# Substitutions in a nanobody designed against a Marinomonas Hpt domain protein

The target is an Hpt domain protein from Marinomonas: MIDHAHLDSLIQLLGKDTINTIRLEFVDDSNEKMAQLMQAWEKRDHQELRQVSHSLKSASLNMAMQVFAKQCQLIETAATQHSEQGMQAIIDGLPAIHQASLDELEAYFL

The starting nanobody, numbered sequentially along its chain: EVQLVESGGGLVQPGGSLRLSCAASGFIIISNFMSWVRQAPGKGLEWIGRIELLDNKDYNPSLQSLVTISRDNSKNTLYLQMNSLRAEDTATYYCARNIRFGDDMEYWGQGTTVTVSS

All structures and outcomes here are computed predictions, and none has been checked by experiment.

## 1. p.Ser31Val

Binder Ser31, in CDR1, rests against target Leu14. Predicted binding deteriorates sharply after p.Ser31Val.

Val31 keeps that contact and reaches target Ile22, but binder Leu53 loses target Leu10 and Ile22. The branched side chain may displace a more useful neighbor from this hydrophobic patch. Ser31 stays.

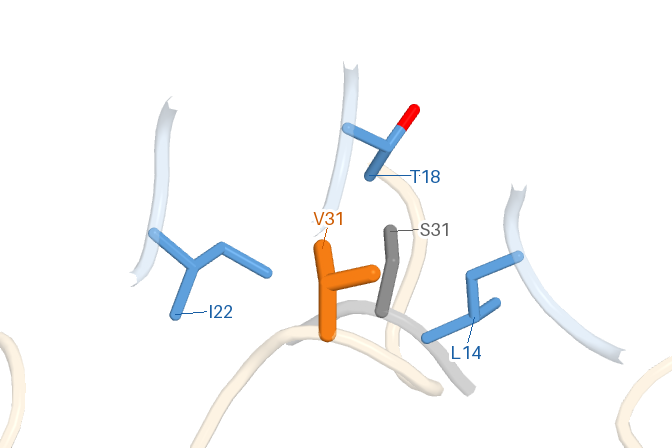
The p.Ser31Val site, with the old side chain in gray, the new one in orange, and target Leu14, Thr18 and Ile22 in blue. Dashes in these pictures mark polar contacts in a single prediction; only those that persist from model to model count as bonds in the text.

## 2. p.Arg100Tyr

Binder Arg100, in CDR3, lies against target Ile22 and forms a salt bridge with target Glu25. Against the starting design, p.Arg100Tyr computes as negative for binding.

Tyrosine preserves the Ile22 contact but has no positive charge to pair with Glu25, which probably explains the loss. Arg100 stays.

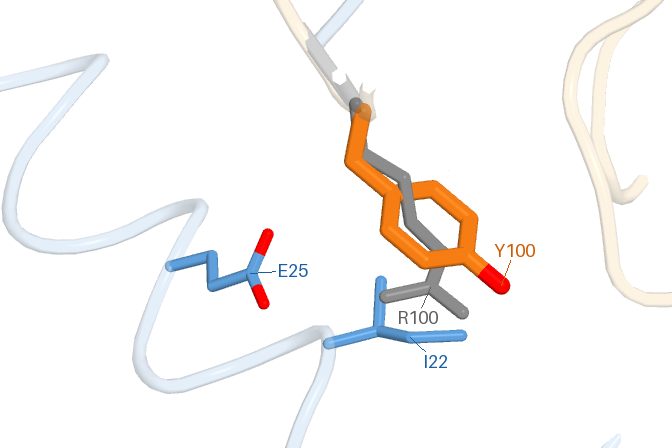
The p.Arg100Tyr substitution beside target Ile22 and Glu25.

## 3. p.Asn56Leu

Binder Asn56, in CDR2, only grazes target Leu61 and Asn62. With p.Asn56Leu, engagement with the target is predicted to intensify.

Leu56 settles against both residues. A nonpolar side chain likely suits target Leu61 better than an amide does, turning a marginal contact into useful packing. This mutant becomes the best design so far.

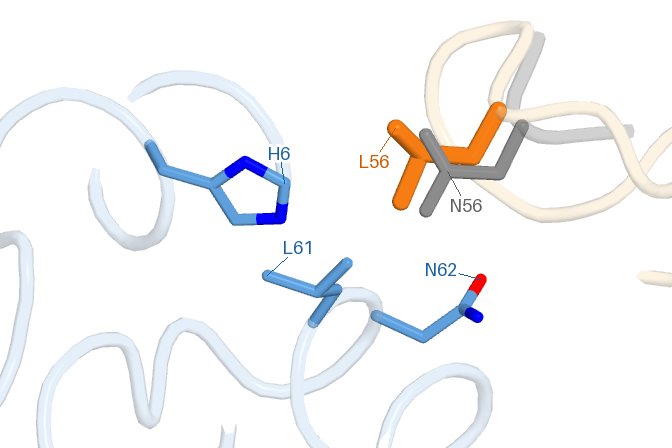
The p.Asn56Leu substitution with target His6, Leu61 and Asn62.

## 4. p.Ile30Val

Binder Ile30, in CDR1, touches target Leu13 and Leu14. On this prediction, p.Ile30Val would make binding essentially no different.

Valine still reaches both leucines, so isoleucine's extra carbon seems dispensable. The substitution is not adopted here.

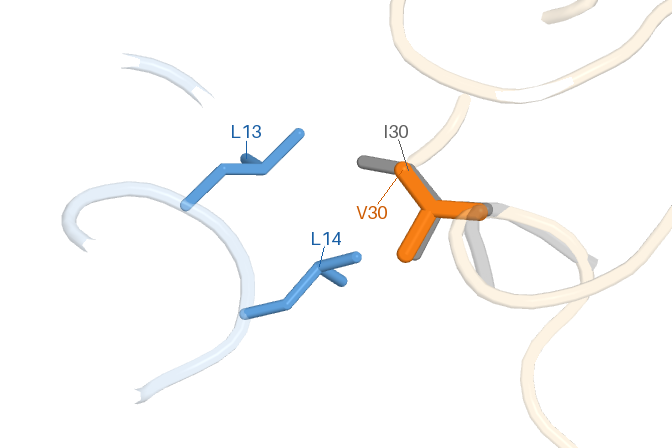
The p.Ile30Val substitution next to target Leu13 and Leu14.

## 5. p.Ile30Val + p.Gly102Arg + p.Asp104Glu

Binder Ile30 contacts target Leu13 and Leu14, while Gly102 and Asp104 in CDR3 have no consistent partner on the target. Modelled binding improves after these substitutions.

Arg102 forms salt bridges with target Asp29 and Glu32, Val30 touches only Leu13, and Glu104 makes no lasting contact. Pairing arginine with these acids, about a helical turn apart, is a plausible explanation, especially as p.Ile30Val alone is neutral, but this mutant does not separate the effects. All three substitutions carry forward.

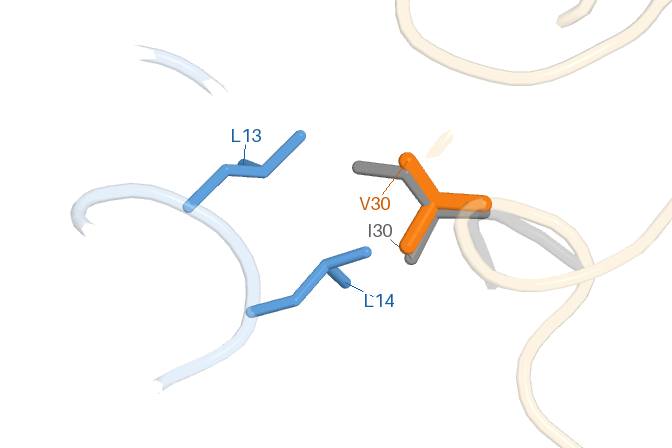
The p.Ile30Val site in this mutant, with target Leu13 and Leu14.

## 6. p.Glu106Asp

Binder Glu106, in CDR3, makes no persistent contact with the target. Compared with the best design so far, the computed outcome of p.Glu106Asp is about flat for binding.

Asp106 finds no partner either, and shortening an unengaged side chain while keeping its charge presumably changes little. Glu106 stays.

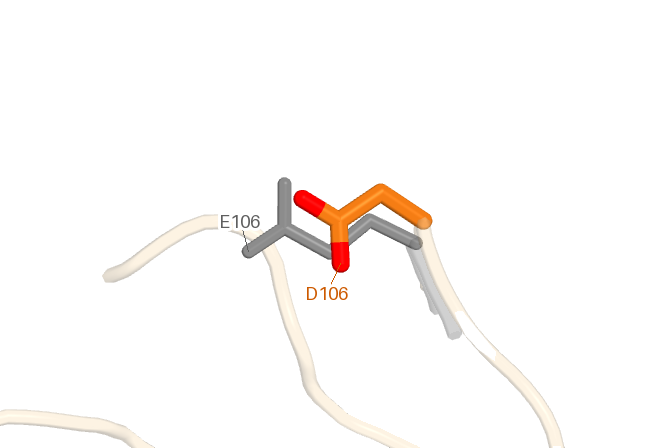
The p.Glu106Asp site, with no target residue close enough to draw.

## 7. p.Phe33Gln + p.Leu54Asn + p.Arg102Ile

Binder Phe33 leans on target Asn62, Leu54 covers target His6, Ser9 and Leu10, and Arg102 pairs with target Asp29 and Glu32. This mutant's predicted engagement fades severely.

The model finds no reliable bound arrangement, so there are no new contacts to interpret. Making hydrophobic residues polar while removing a positive charge could weaken several parts of the interface at once. The mutant is dropped.

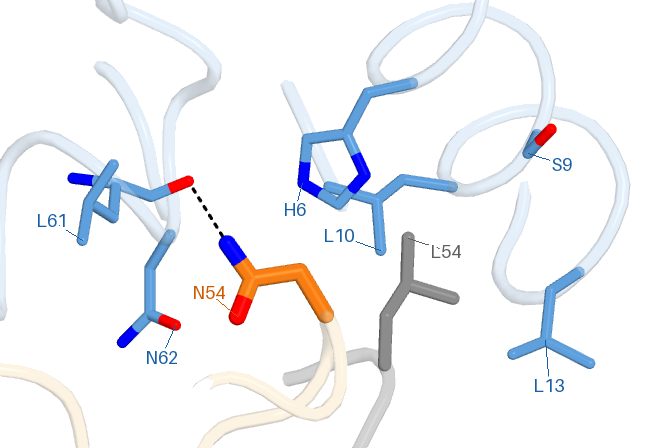
The p.Leu54Asn site, with target residues including His6, Ser9 and Leu10.

## 8. p.Arg50His + p.Glu52Gln + p.Leu53Gln

In the binder's CDR2, Arg50 has no stable target contact, while Glu52 touches and hydrogen-bonds to target Asn62. Leu53 sits against target Leu10 and Asn62, with a backbone hydrogen bond to the latter. On this prediction, the substitutions would make binding much weaker.

His50 brushes target Ser58, Gln52 hydrogen-bonds to Ser58 and Asn62, and Gln53 touches Leu10 and hydrogen-bonds to Asn62. Meanwhile, binder Ser31 loses target Leu14, and binder Leu56 loses Asn62. Polar groups must give up water to bond at an interface, so the new hydrogen bonds may not repay the lost packing. None of the substitutions is kept.

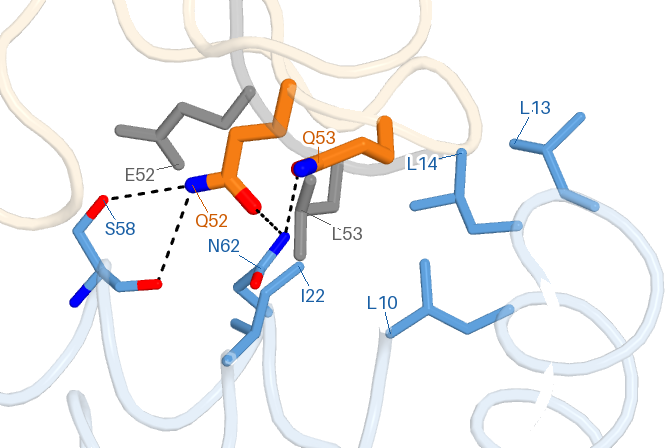
The p.Glu52Gln + p.Leu53Gln sites, with target residues including Leu10, Ser58 and Asn62.

## 9. p.Ser31Arg + p.Phe33Ile + p.Leu54Phe

Binder Ser31 meets target Leu14, Phe33 meets target Asn62, and Leu54 spans target His6, Ser9 and Leu10. Predicted binding deteriorates greatly after these substitutions.

Arg31 shifts to target Thr18, Ile33 hardly reaches Asn62, and Phe54 loses His6. Binder Leu53 trades target Leu10 and Asn62 for Ile22, and binder Asp58 loses its hydrogen bond to target His54, although Arg100 gains packing against target Glu25. Such scattered changes suggest that the new shapes alter how the loops sit. The mutant is discarded.

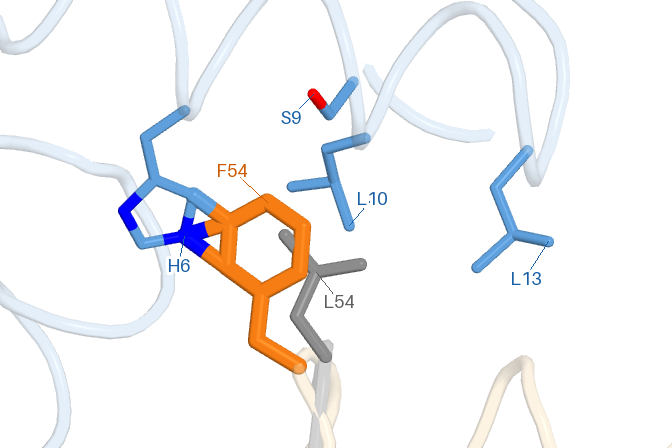
The p.Leu54Phe site with target His6, Ser9, Leu10 and Leu13.

## 10. p.Ser31Tyr + p.Arg50Tyr + p.Arg102Tyr

Binder Ser31 touches target Leu14, Arg50 has no regular partner, and Arg102 bridges to target Asp29 and Glu32. Against the best design so far, the computed outcome is strongly negative for binding.

No dependable complex emerges. Crowding at binder position 31 and lost charge at 102 are possible causes, but there are no contacts to confirm either. Nothing carries forward.

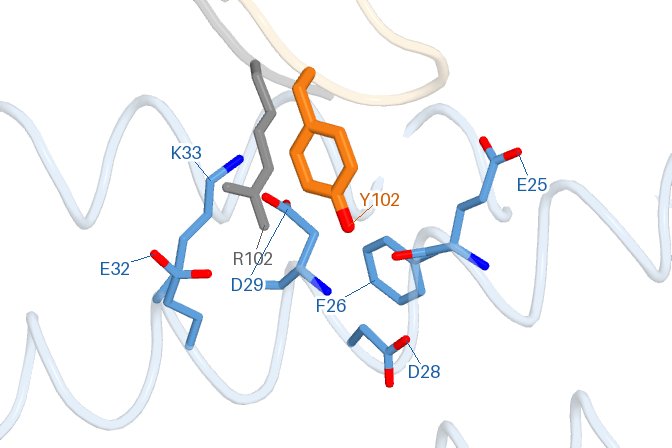
The p.Arg102Tyr site, laid onto the earlier design's pose, with target residues including Asp29 and Glu32.

## 11. p.Arg100Tyr

This substitution returns in a binder that now has Val30, Leu56, Arg102 and Glu104. Arg100 still touches target Ile22 and pairs with target Glu25. The mutant's engagement is predicted to fade.

Tyr100 lies against both residues without a salt bridge. Binder Leu53 gains target Ile22, but Val30 loses target Leu13 and Leu54 loses target Ser9. A loss in both backgrounds suggests that the charge matters even with Arg102 nearby. Arg100 stays.

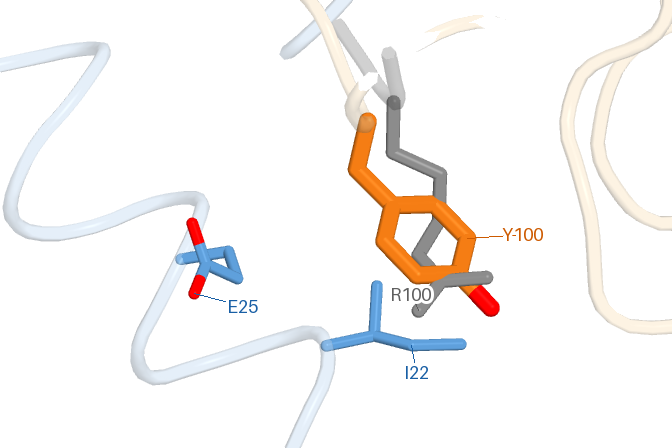
The p.Arg100Tyr substitution in this background, with target Ile22 and Glu25.

## 12. p.Leu53Asn + p.Arg100Lys + p.Arg102Tyr

Binder Leu53 contacts target Leu10 and Asn62, Arg100 contacts target Ile22 and Glu25, and Arg102 pairs with target Asp29 and Glu32. As modelled, these substitutions would make binding far weaker.

The binder cannot be placed with confidence. Lysine keeps the charge at position 100, but hydrophobic character at 53 and charge at 102 disappear together, and any of the changes could contribute. The mutant is set aside.

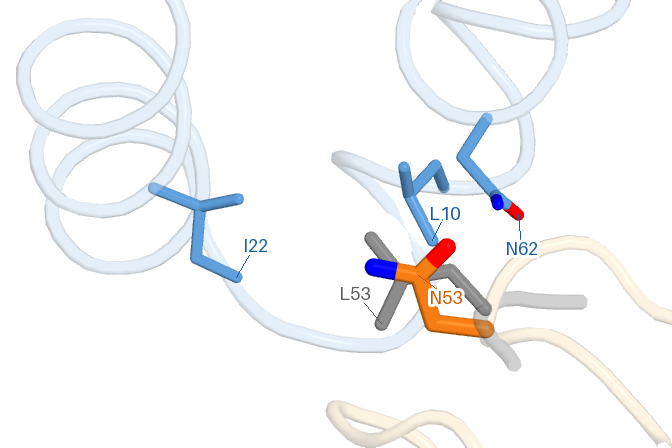
The p.Leu53Asn site with target Leu10, Ile22 and Asn62.

## 13. p.Ser31Tyr + p.Glu52Tyr + p.Phe101Leu

Binder Ser31 touches target Leu14, and Glu52 hydrogen-bonds to target Asn62. Phe101, in CDR3, nestles among target Ile22, Glu25, Phe26, Asp29, Ala59 and Met63, and its backbone hydrogen-bonds to target Lys33. Computed binding deteriorates steeply after these substitutions.

The bound geometry is uncertain. Leucine may underfill the space occupied by the phenyl ring, though the bulky tyrosines could equally be responsible. None is retained.

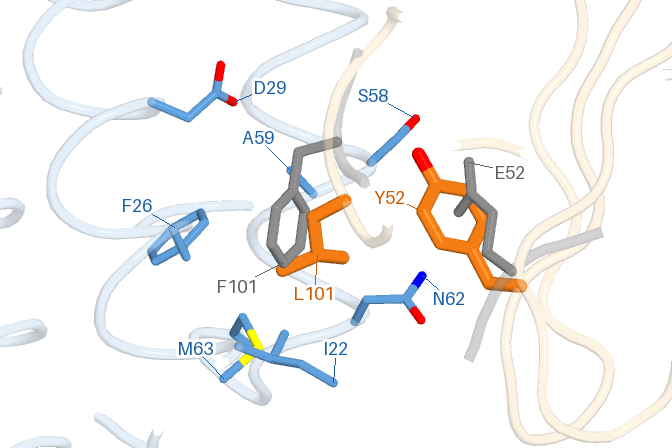
The p.Glu52Tyr + p.Phe101Leu sites, with target residues including Phe26, Ala59, Asn62 and Met63.

## 14. p.Phe33His + p.Leu53Thr + p.Asp58Tyr

Binder Phe33 and Leu53 both contact target Asn62, and Leu53 also reaches target Leu10. Asp58, in CDR2, touches and hydrogen-bonds to target His54. Relative to the best design so far, the mutant computes as heavily negative for binding.

The prediction settles on no trustworthy placement. Disturbed packing around Asn62 and a lost bond to His54 are reasonable guesses only. The mutant is dropped.

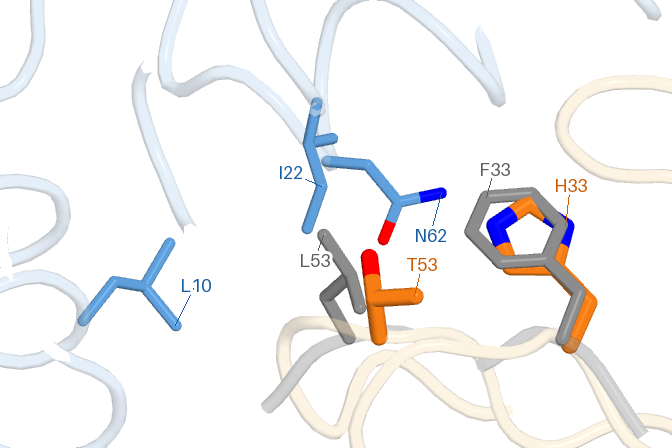
The p.Phe33His + p.Leu53Thr sites with target Leu10, Ile22 and Asn62.

## 15. p.Glu52Tyr

Binder Glu52 lies against target Asn62 and hydrogen-bonds to it. With p.Glu52Tyr alone, engagement is expected to fade.

Tyr52 still touches Asn62, but the hydrogen bond is gone. The target's amide probably favors a well-placed acceptor over a larger contact surface. Glu52 stays.

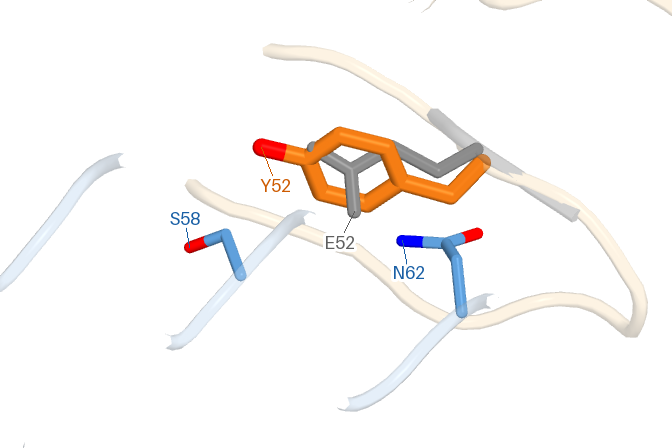
The p.Glu52Tyr substitution beside target Ser58 and Asn62.

## 16. p.Phe33Leu + p.Glu52Thr + p.Leu54Val

Binder Phe33 and Glu52 meet target Asn62, while Leu54 rests on target His6, Ser9 and Leu10. On this prediction, the substitutions would weaken binding greatly.

No convincing bound structure results. Each replacement is smaller, so the side chains may fall short of their partners, though their individual effects are unresolved. The best design so far is unchanged.

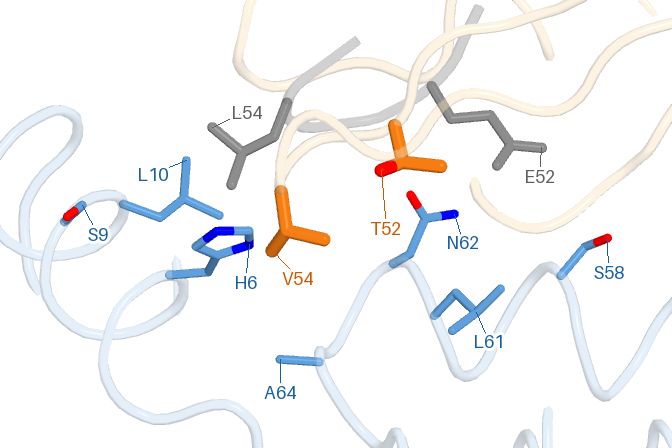
The p.Glu52Thr + p.Leu54Val sites, with target residues including His6, Leu10, Ser58 and Asn62.

## 17. p.Arg102Tyr

Binder Arg102 forms salt bridges with target Asp29 and Glu32. Predicted binding deteriorates after p.Arg102Tyr.

Tyr102 rests against Asp29 and hydrogen-bonds to Glu32. Since tyrosine reaches the same partners and still does worse, positive charge is probably what this acidic patch rewards. Arg102 stays.

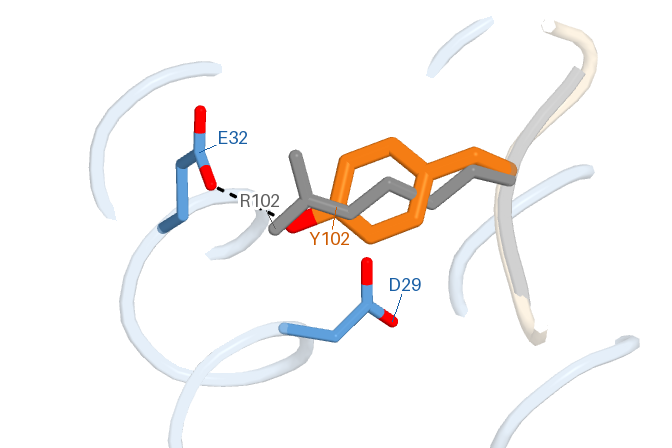
The p.Arg102Tyr substitution with target Asp29 and Glu32.

## 18. p.Ile28Glu + p.Asn32Glu + p.Glu106Asp

Binder Ile28 and Asn32 in CDR1, and Glu106 in CDR3, all lack sustained contact with the target. Against the best design so far, the computed outcome is positive for binding.

The new residues make no sustained contact either, although binder Leu53 gains packing against target Ile22. An indirect effect on loop shape is possible, but the contacts do not establish a cause. Alone, p.Glu106Asp is neutral, and neither new glutamate is tested separately. All three substitutions are kept.

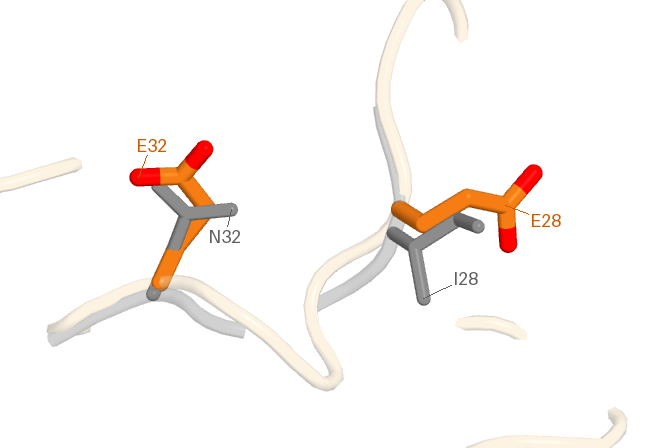
The p.Ile28Glu + p.Asn32Glu sites, with no target residue near enough to draw.

## The resulting design and the target's preferences

The best design overall is mutant 18: EVQLVESGGGLVQPGGSLRLSCAASGFEIVSEFMSWVRQAPGKGLEWIGRIELLDLKDYNPSLQSLVTISRDNSKNTLYLQMNSLRAEDTATYYCARNIRFRDEMDYWGQGTTVTVSS

It carries p.Ile28Glu + p.Ile30Val + p.Asn32Glu + p.Asn56Leu + p.Gly102Arg + p.Asp104Glu + p.Glu106Asp. Its predicted binding is far better than the starting design's, and its interface is modelled with confidence.

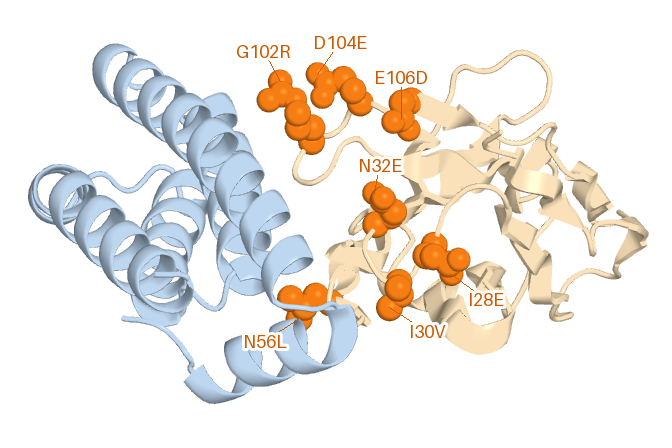
The whole final complex, with the target in pale blue, the binder in pale orange, and side chains that differ from the start as orange spheres.

The predictions favor positive charge in CDR3 facing the target's acidic helix: Arg100 for target Glu25, and Arg102 for target Asp29 and Glu32. Between them, binder Phe101 fills a largely hydrophobic site. Its ring looks worth keeping, although it is never changed alone.

They also favor aliphatic side chains on the target's leucines. Binder Leu56 against target Leu61 has direct support, and valine or isoleucine serves at position 30, beside target Leu13 and Leu14. Binder Leu53 and Leu54 cover target Leu10, with support only from contacts and combined substitutions. Among the target's polar residues, Asn62 appears to want a hydrogen bond from binder Glu52 with Phe33 alongside, and His54 pairs with binder Asp58.

On these predictions, avoid trading the charged residues at binder positions 52, 100 and 102 for tyrosine, enlarging Ser31, or replacing several established contact residues at once. The favored approach is to preserve that core and add matching chemistry at positions that make little contact with the target.